Mutants of a minibinder against Caulobacter cellulose synthase

The target is cellulose synthase from Caulobacter.

Target sequence: MSASEFDPRSKDLGYLRRRRVSGQWAPFLAALADELAAVADKGAVKRFLCATGERMARRHALPKLETLDELEVRLNEILDAMDWGWVQLAVAEDHILITHGACPNVLEDDDKRAWPPLMAELLAGAYGAWLAAQGSPGGVTTCRDPLASPLVFEHRV

Starting binder: GLPELREQERGHMFMLIYLRAAHKESIRQYGAHYQTYYYGKNVTEEERAEAKRQLPILDALAHILAAQIAEVERELAGVQAAIRRVLA

Predicted structure:
């Protein structure tokens, strides 16, 4: 896995990750992030990002699946096609653990870590919607630490 | 109605996805601790003692999960039978 926080390989990985973002769209996404940061009602921003993630998941709907391993495979197909990294699913006592790695960052110089919390809210919405579509009875999906790499979500069952 | 029955069906199927994954993991963990306790070659006394403590716990968990799976399977079969009656 990535040793991203303390060595030259970490800086190279960050550079490569940023190069995967389309130059055509990166300026728009950066401006959008700035506008969202300016909104005083942070709850409204979180709700907006969660809803955006839910809509993204519905645009990439999954068929009815039979196993957690099959769900992981299908989610990885979706994420790979959009260059949004990878996911691993695991079970815990009362939730499904969702680990999301190589999440894109559209900001060129994100020293203040402004982008990851936005992606965390959007992905929580997306994973929540994907699992609800599989029949999850109103489970809540939350991110443990939006600044971590990889991101870890808990979907309570 | 049929929409409500389909939602119940999906909920039971999702629960089986979760429970079967949890049961599989409990079996894997039991096997790993079993190997450590009975056949571990480079394990400390602390590691062996932990494996011994975990074996009956994981065995009980696997049985609980198996019982829960069987219950949900019965509920799913009941919902599926109700769906067939509506569609007949």
């Amino acid at each position: 896995m990535s040793a991203s926080e303390f060595d030259p390989r970490s800086k190279d990985l960050g550079y490569l990750r940023r190069r995967r973002v389309s130059g055509q769209w990166a300026p728009f996404l950066a401006a959008l992030a700035d506008e969202l940061a300016a909104v005083a009602d942070k709850g409204a921003v979180k709700r907006f990002l969660c809803a955006t993630g839910e809509r993204m998941a519905r645009r990439h709907a999954l068929p009815k699946l039979e196993t957690l391993d099959e769900l992981e495979v299908r989610l990885n197909e979706i994420l790979d096609a959009m260059d949004w990294g990878w996911v691993q699913l695991a079970v815990a006592e009362d939730h499904i653990l969702i680990t999301h790695g190589a999440c894109p960052n559209v900001l060129e110089d994100d020293d203040k870590r402004a982008w990851p919390p936005l992606m965390a809210e959007l992905l929580a919405g997306a994973y929540g919607a994907w699992l609800a579509a599989q029949g999850s009875p109103g489970g809540v999906t939350t991110c443990r630490d939006p600044l971590a790499s990889p991101l870890v979500f808990e979907h309570r069952v | 109605g049929l929409p409500e029955l389909r939602e119940q069906e999906r909920g039971h199927m999702f629960m089986l996805i979760y429970l079967r994954a949890a049961h599989k993991e409990s079996i894997r963990q039991y096997g790993a601790h079993y190997q450590t306790y009975y056949y571990g070659k480079n394990v400390t006394e602390e590691e062996r003692a932990e494996a011994k403590r975990q074996l009956p716990i994981l065995d009980a968990l696997a049985h609980i999960l198996a019982a829960q799976i069987a219950e949900v399977e019965r509920e799913l079969a009941g919902v599926q039978a109700a769906i067939r009656r509506v569609l007949a």

All structures and effects on binding described here are computed predictions, not measurements.

The first mutant has alanine in place of Gly11 and leucine in place of Met15, both in the binder's first helix. The predicted call is little change in binding. Alanine, like glycine, only grazes target Gly135, while leucine gives up methionine's packing against target Val157. That contact seems dispensable, and the starting design remains the running best.

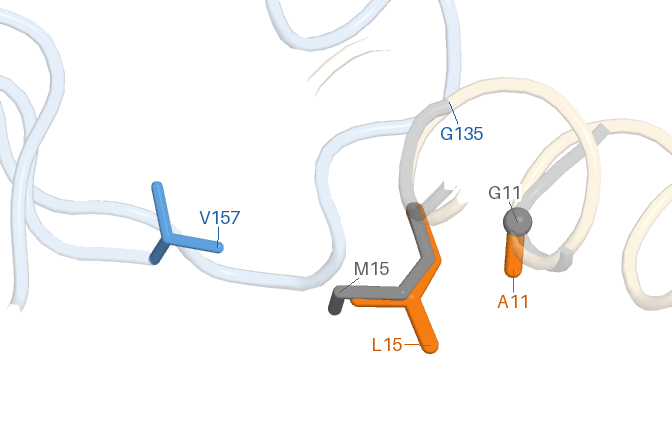
Alanine in place of Gly11 and leucine in place of Met15, with old side chains gray, new ones orange, and target Gly135 and Val157 blue. In every panel, a dashed line is a polar contact in that particular model; some don't hold up in repeat predictions, and the text doesn't count them.

With tyrosine in place of Phe14 and valine in place of Ile17, the binder is expected to bind far worse. In the running best, Phe14 rests against target Ile96, Gln134, Gly135 and Ser136, and Ile17 against target Glu66, Thr67 and Leu68. The mutant cannot be placed reliably. An added hydroxyl may be awkward to bury, or the shorter valine may leave a gap.

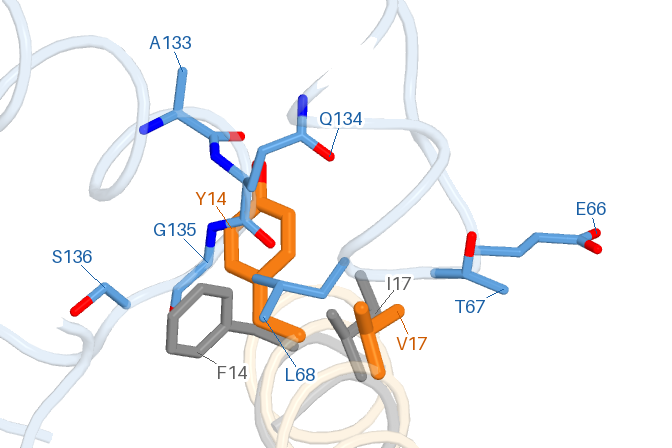
Tyrosine in place of Phe14 and valine in place of Ile17, overlaid on the earlier pose near target Glu66 to Leu68 and Ala133 to Ser136.

With phenylalanine in place of Arg10 and valine in place of Ile17, predicted recognition is far poorer than in the running best. Arg10 only skims target Ala132 to Gly135, and the mutant has no dependable binding geometry. Valine is common to this mutant and the previous one, which casts suspicion on it without isolating its effect.

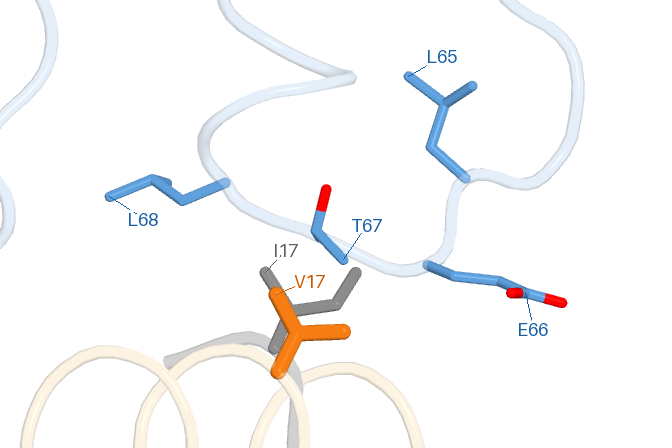
Valine in place of Ile17, overlaid on the earlier pose beside target Leu65 to Leu68.

For the mutant with arginine in place of Met13 and methionine in place of Ile17, computed affinity rises. Arg13 keeps the packing against target Lys64 and, despite that nearby positive charge, forms a salt bridge with target Glu66. Met17 retains isoleucine's contacts and also reaches target Leu65, perhaps because a longer, flexible chain follows this loop more closely. Both mutations are carried forward.

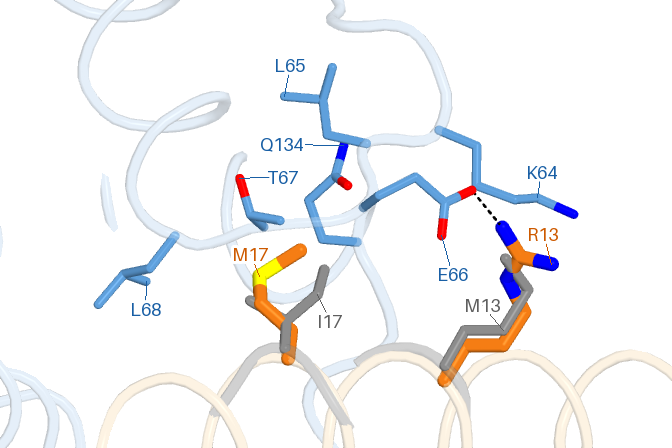
Methionine in place of Ile17 and arginine in place of Met13, with target Lys64 to Leu68.

With serine in place of Arg10 and leucine in place of Ala22, the predicted binding outlook is positive. Ser10 trades a glancing approach to target Ala133 to Gly135 for a hydrogen bond to target Lys64. Leu22 lies against target Val91 and Ala92, on a strand that alanine hardly reaches, and plausibly buries more nonpolar surface. Binder Ala21 also gains contact with that valine, and the charge of binder Arg13 no longer sits close to target Lys64. This mutant becomes the running best.

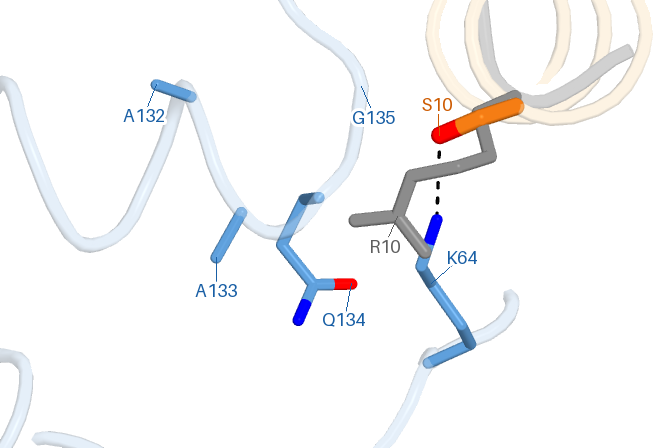
Serine in place of Arg10, with target Lys64 and Ala132 to Gly135.

With aspartate in place of Met17 and valine in place of Leu22, the modelled interaction is severely undermined. No trustworthy arrangement of the complex emerges. Aspartate would put a short, negative side chain where methionine covers target Leu65 to Leu68, a stretch that includes the acidic Glu66. Valine may also fall short of leucine's contacts with the target strand.

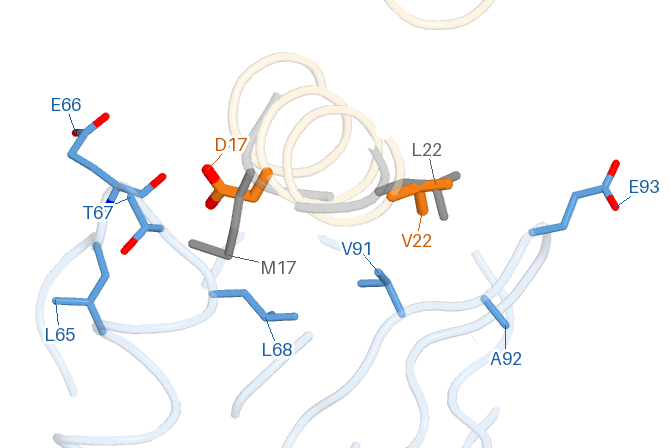
Aspartate in place of Met17 and valine in place of Leu22, overlaid on the earlier pose near target Leu65 to Leu68 and Val91 to Glu93.

For serine in place of Ala21 and lysine in place of Glu25, the prediction is essentially unchanged binding. Serine is small and keeps alanine's contacts with target Leu68 and Val91. Lys25 packs against target Val91 and hydrogen bonds to its backbone, where glutamate only brushes it. The added contacts bring no evident benefit, and neither mutation is kept.

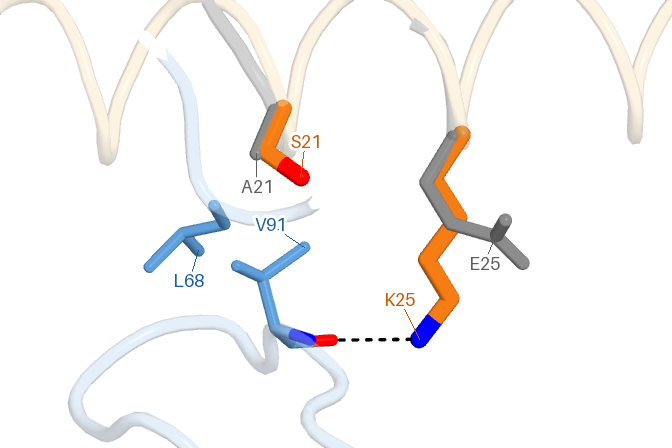
Serine in place of Ala21 and lysine in place of Glu25, with target Leu68 and Val91.

Given tyrosine in place of Phe14 and aspartate in place of Leu22, the binder is predicted to bind much worse. Its position on the target becomes uncertain. Tyrosine again brings a hydroxyl to the phenylalanine site, which now includes target Val157, while aspartate would set a charge against nonpolar target Val91 and Ala92. Either could be costly.

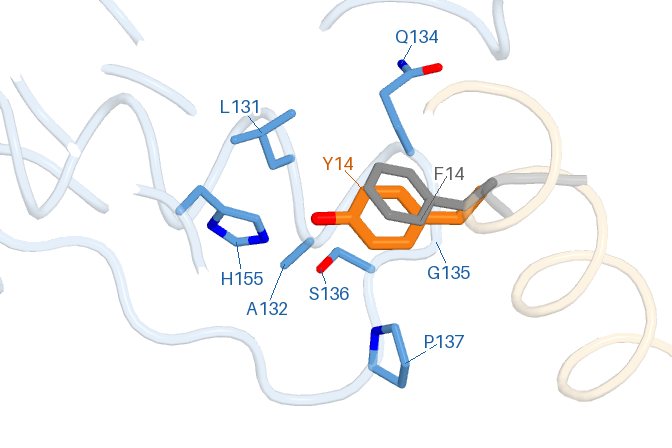
Tyrosine in place of Phe14, overlaid on the earlier pose near target Leu131, Gln134 to Pro137 and His155.

In the mutant with asparagine in place of Gly11 and serine in place of Phe14, modelled recognition is much poorer than in the running best. There is no reliable complex to inspect. Serine probably cannot fill the space the ring occupies between target Ile96 and Gln134 to Ser136, though asparagine might also crowd target Gly135.

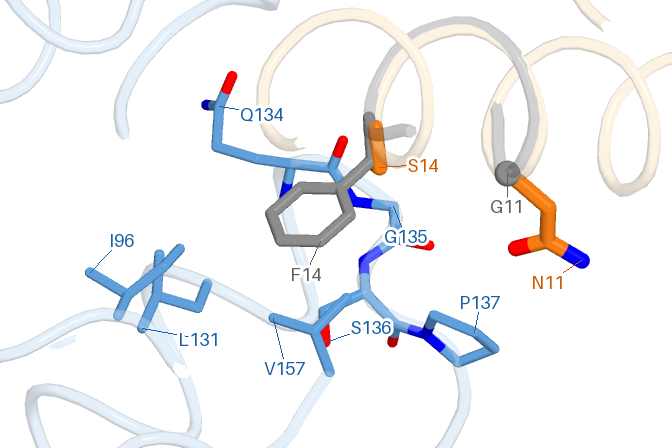
Serine in place of Phe14 and asparagine in place of Gly11, overlaid on the earlier pose near target Ile96 and Gln134 to Pro137.

With leucine in place of Ala21 and tyrosine in place of Glu25, predicted affinity falls steeply. Ala21 fits against target Leu68 and Val91, with binder Glu25 at the edge of that valine. The mutant's placement is unresolved, but both replacements are bulkier and may hold the helix away from the target.

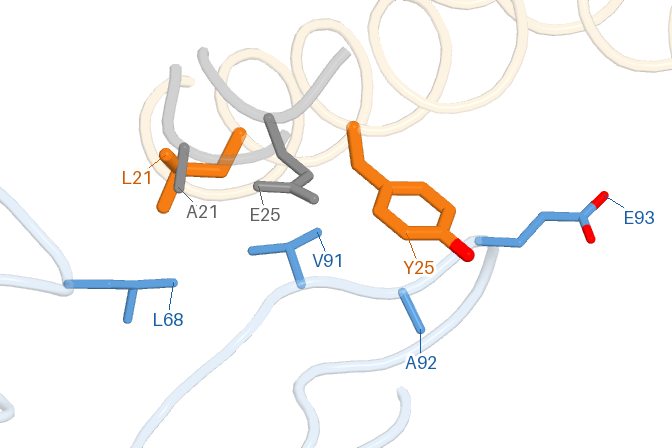
Leucine in place of Ala21 and tyrosine in place of Glu25, with target Leu68 and Val91 to Glu93.

For valine in place of Phe14 and methionine in place of Lys24, the computed outlook is strongly negative. No convincing binding mode appears. Valine offers much less surface than the ring to target Ile96 and its surroundings, and uncharged methionine cannot reproduce lysine's salt bridge with target Asp69. The two effects cannot be separated here.

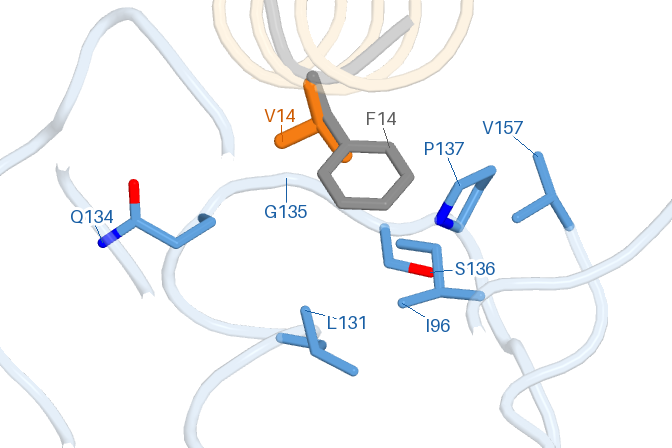
Valine in place of Phe14, overlaid on the earlier pose near target Ile96, Leu131, Gln134 to Pro137 and Val157.

With methionine in place of Phe14 and valine in place of Met17, the predicted interaction is greatly weakened. The new contacts cannot be read with confidence. Both replacements are nonpolar, which suggests that shape and reach matter as well as hydrophobicity, whether beside target Ile96, along target Leu65 to Leu68, or at both sites.

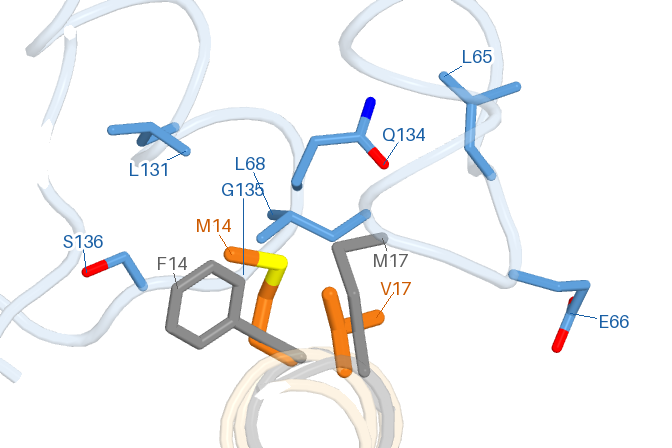
Methionine in place of Phe14 and valine in place of Met17, overlaid on the earlier pose near target Leu65, Leu68 and Gln134 to Ser136.

For arginine in place of Ile64 and valine in place of Leu65, both in the binder's second helix, the predicted call is enhanced binding. Neither original residue has a lasting target contact, nor does the new valine. Arg64, however, forms a salt bridge with target Glu93, the likeliest source of the gain. Binder Leu61, Phe14 and Glu25 add packing against target Glu93, Leu131 and Val91 respectively, while binder Arg13 loses its bridge to target Glu66. Both mutations join the running best.

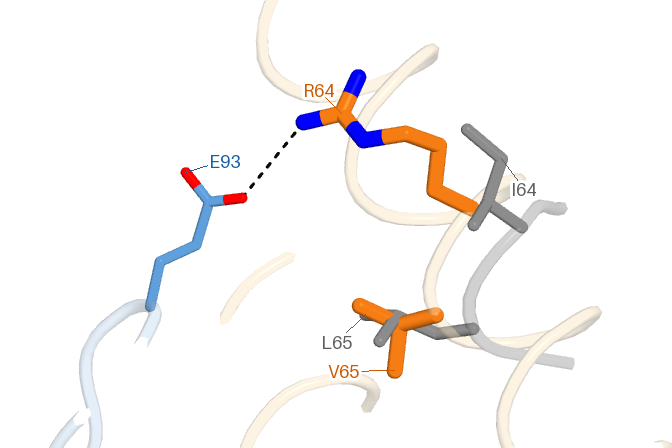
Arginine in place of binder Ile64 and valine in place of binder Leu65, with target Glu93.

If it carries threonine in place of Gly11 and tyrosine in place of Arg64, the binder is expected to bind far worse. Threonine still only skims target Gly135, but tyrosine forfeits the salt bridge to target Glu93 and finds no stable partner. Binder Phe14 loses target Leu131, and binder Met15 and Tyr18 lose target Val157, although binder Arg13 regains its bridge. The lost charge may contribute, as may a shift of the first helix to accommodate threonine.

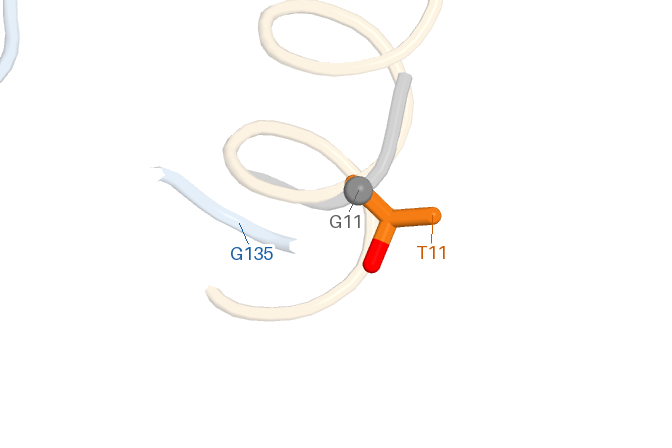
Threonine in place of Gly11, beside target Gly135.

With arginine in place of Ser10 and methionine in place of Arg13, predicted recognition about equals that of the running best, which is retained. By now Ser10 and Arg13 make only marginal contact with target Lys64. The restored Arg10 brushes target Ala133 to Gly135, Met13 leans on target Lys64, and binder Phe14 loses target Leu131. Since these reversions change so little, the earlier gains may owe more to Met17 and Leu22.

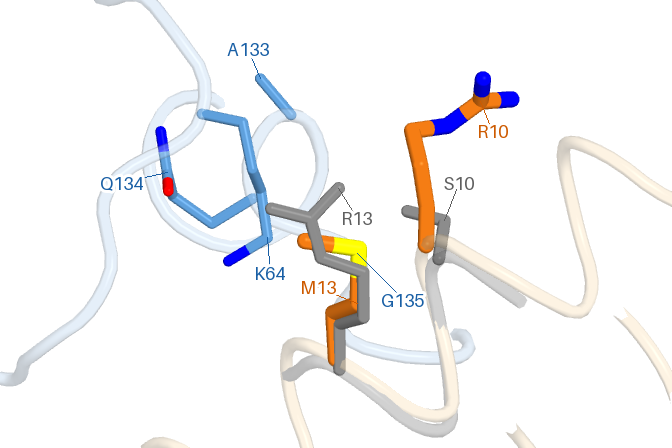
Arginine in place of Ser10 and methionine in place of Arg13, with target Lys64 and Ala133 to Gly135.

The best design overall differs from the start by Ser10, Arg13, Met17, Leu22, Arg64 and Val65. It is predicted to bind far better than the start, with a confidently modelled interface.

Final binder: GLPELREQESGHRFMLMYLRALHKESIRQYGAHYQTYYYGKNVTEEERAEAKRQLPILDALAHRVAAQIAEVERELAGVQAAIRRVLA

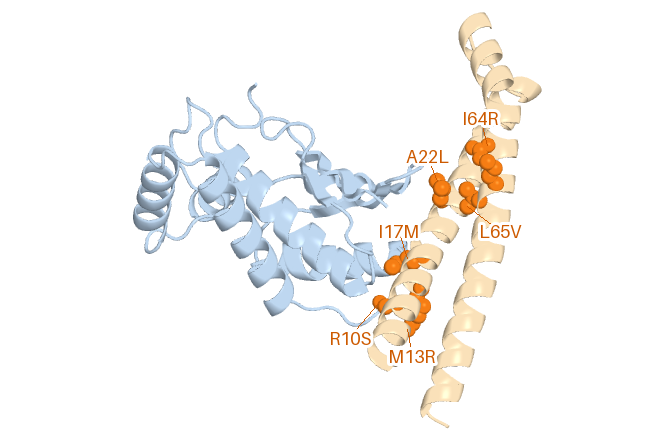
The final complex, with the target pale blue, the binder pale orange and side chains that differ from the start as orange spheres.

The predictions favor a largely nonpolar face on the binder's first helix: phenylalanine at 14 against target Ile96, Leu131, Gln134 to Ser136 and Val157; methionine at 17 along target Glu66 to Leu68; a small residue at 21; and leucine at 22 over target Val91 to Glu93. Binder Tyr18, never varied, contacts target Val91, Ile96 and Val157 and hydrogen bonds to the backbone of target Ala92 and Asp94. Positive side chains complete the interface, with binder Lys24 and Arg64 pairing with target Asp69 and Glu93.

Binder positions 10, 13, 15 and 25 appear more permissive. The predictions discourage replacing Phe14, putting valine or aspartate at 17 or 22, adding bulk at 21, going beyond alanine at 11, and removing the charge at 24 or 64. Each of these cautions is an inference from mutations made in pairs.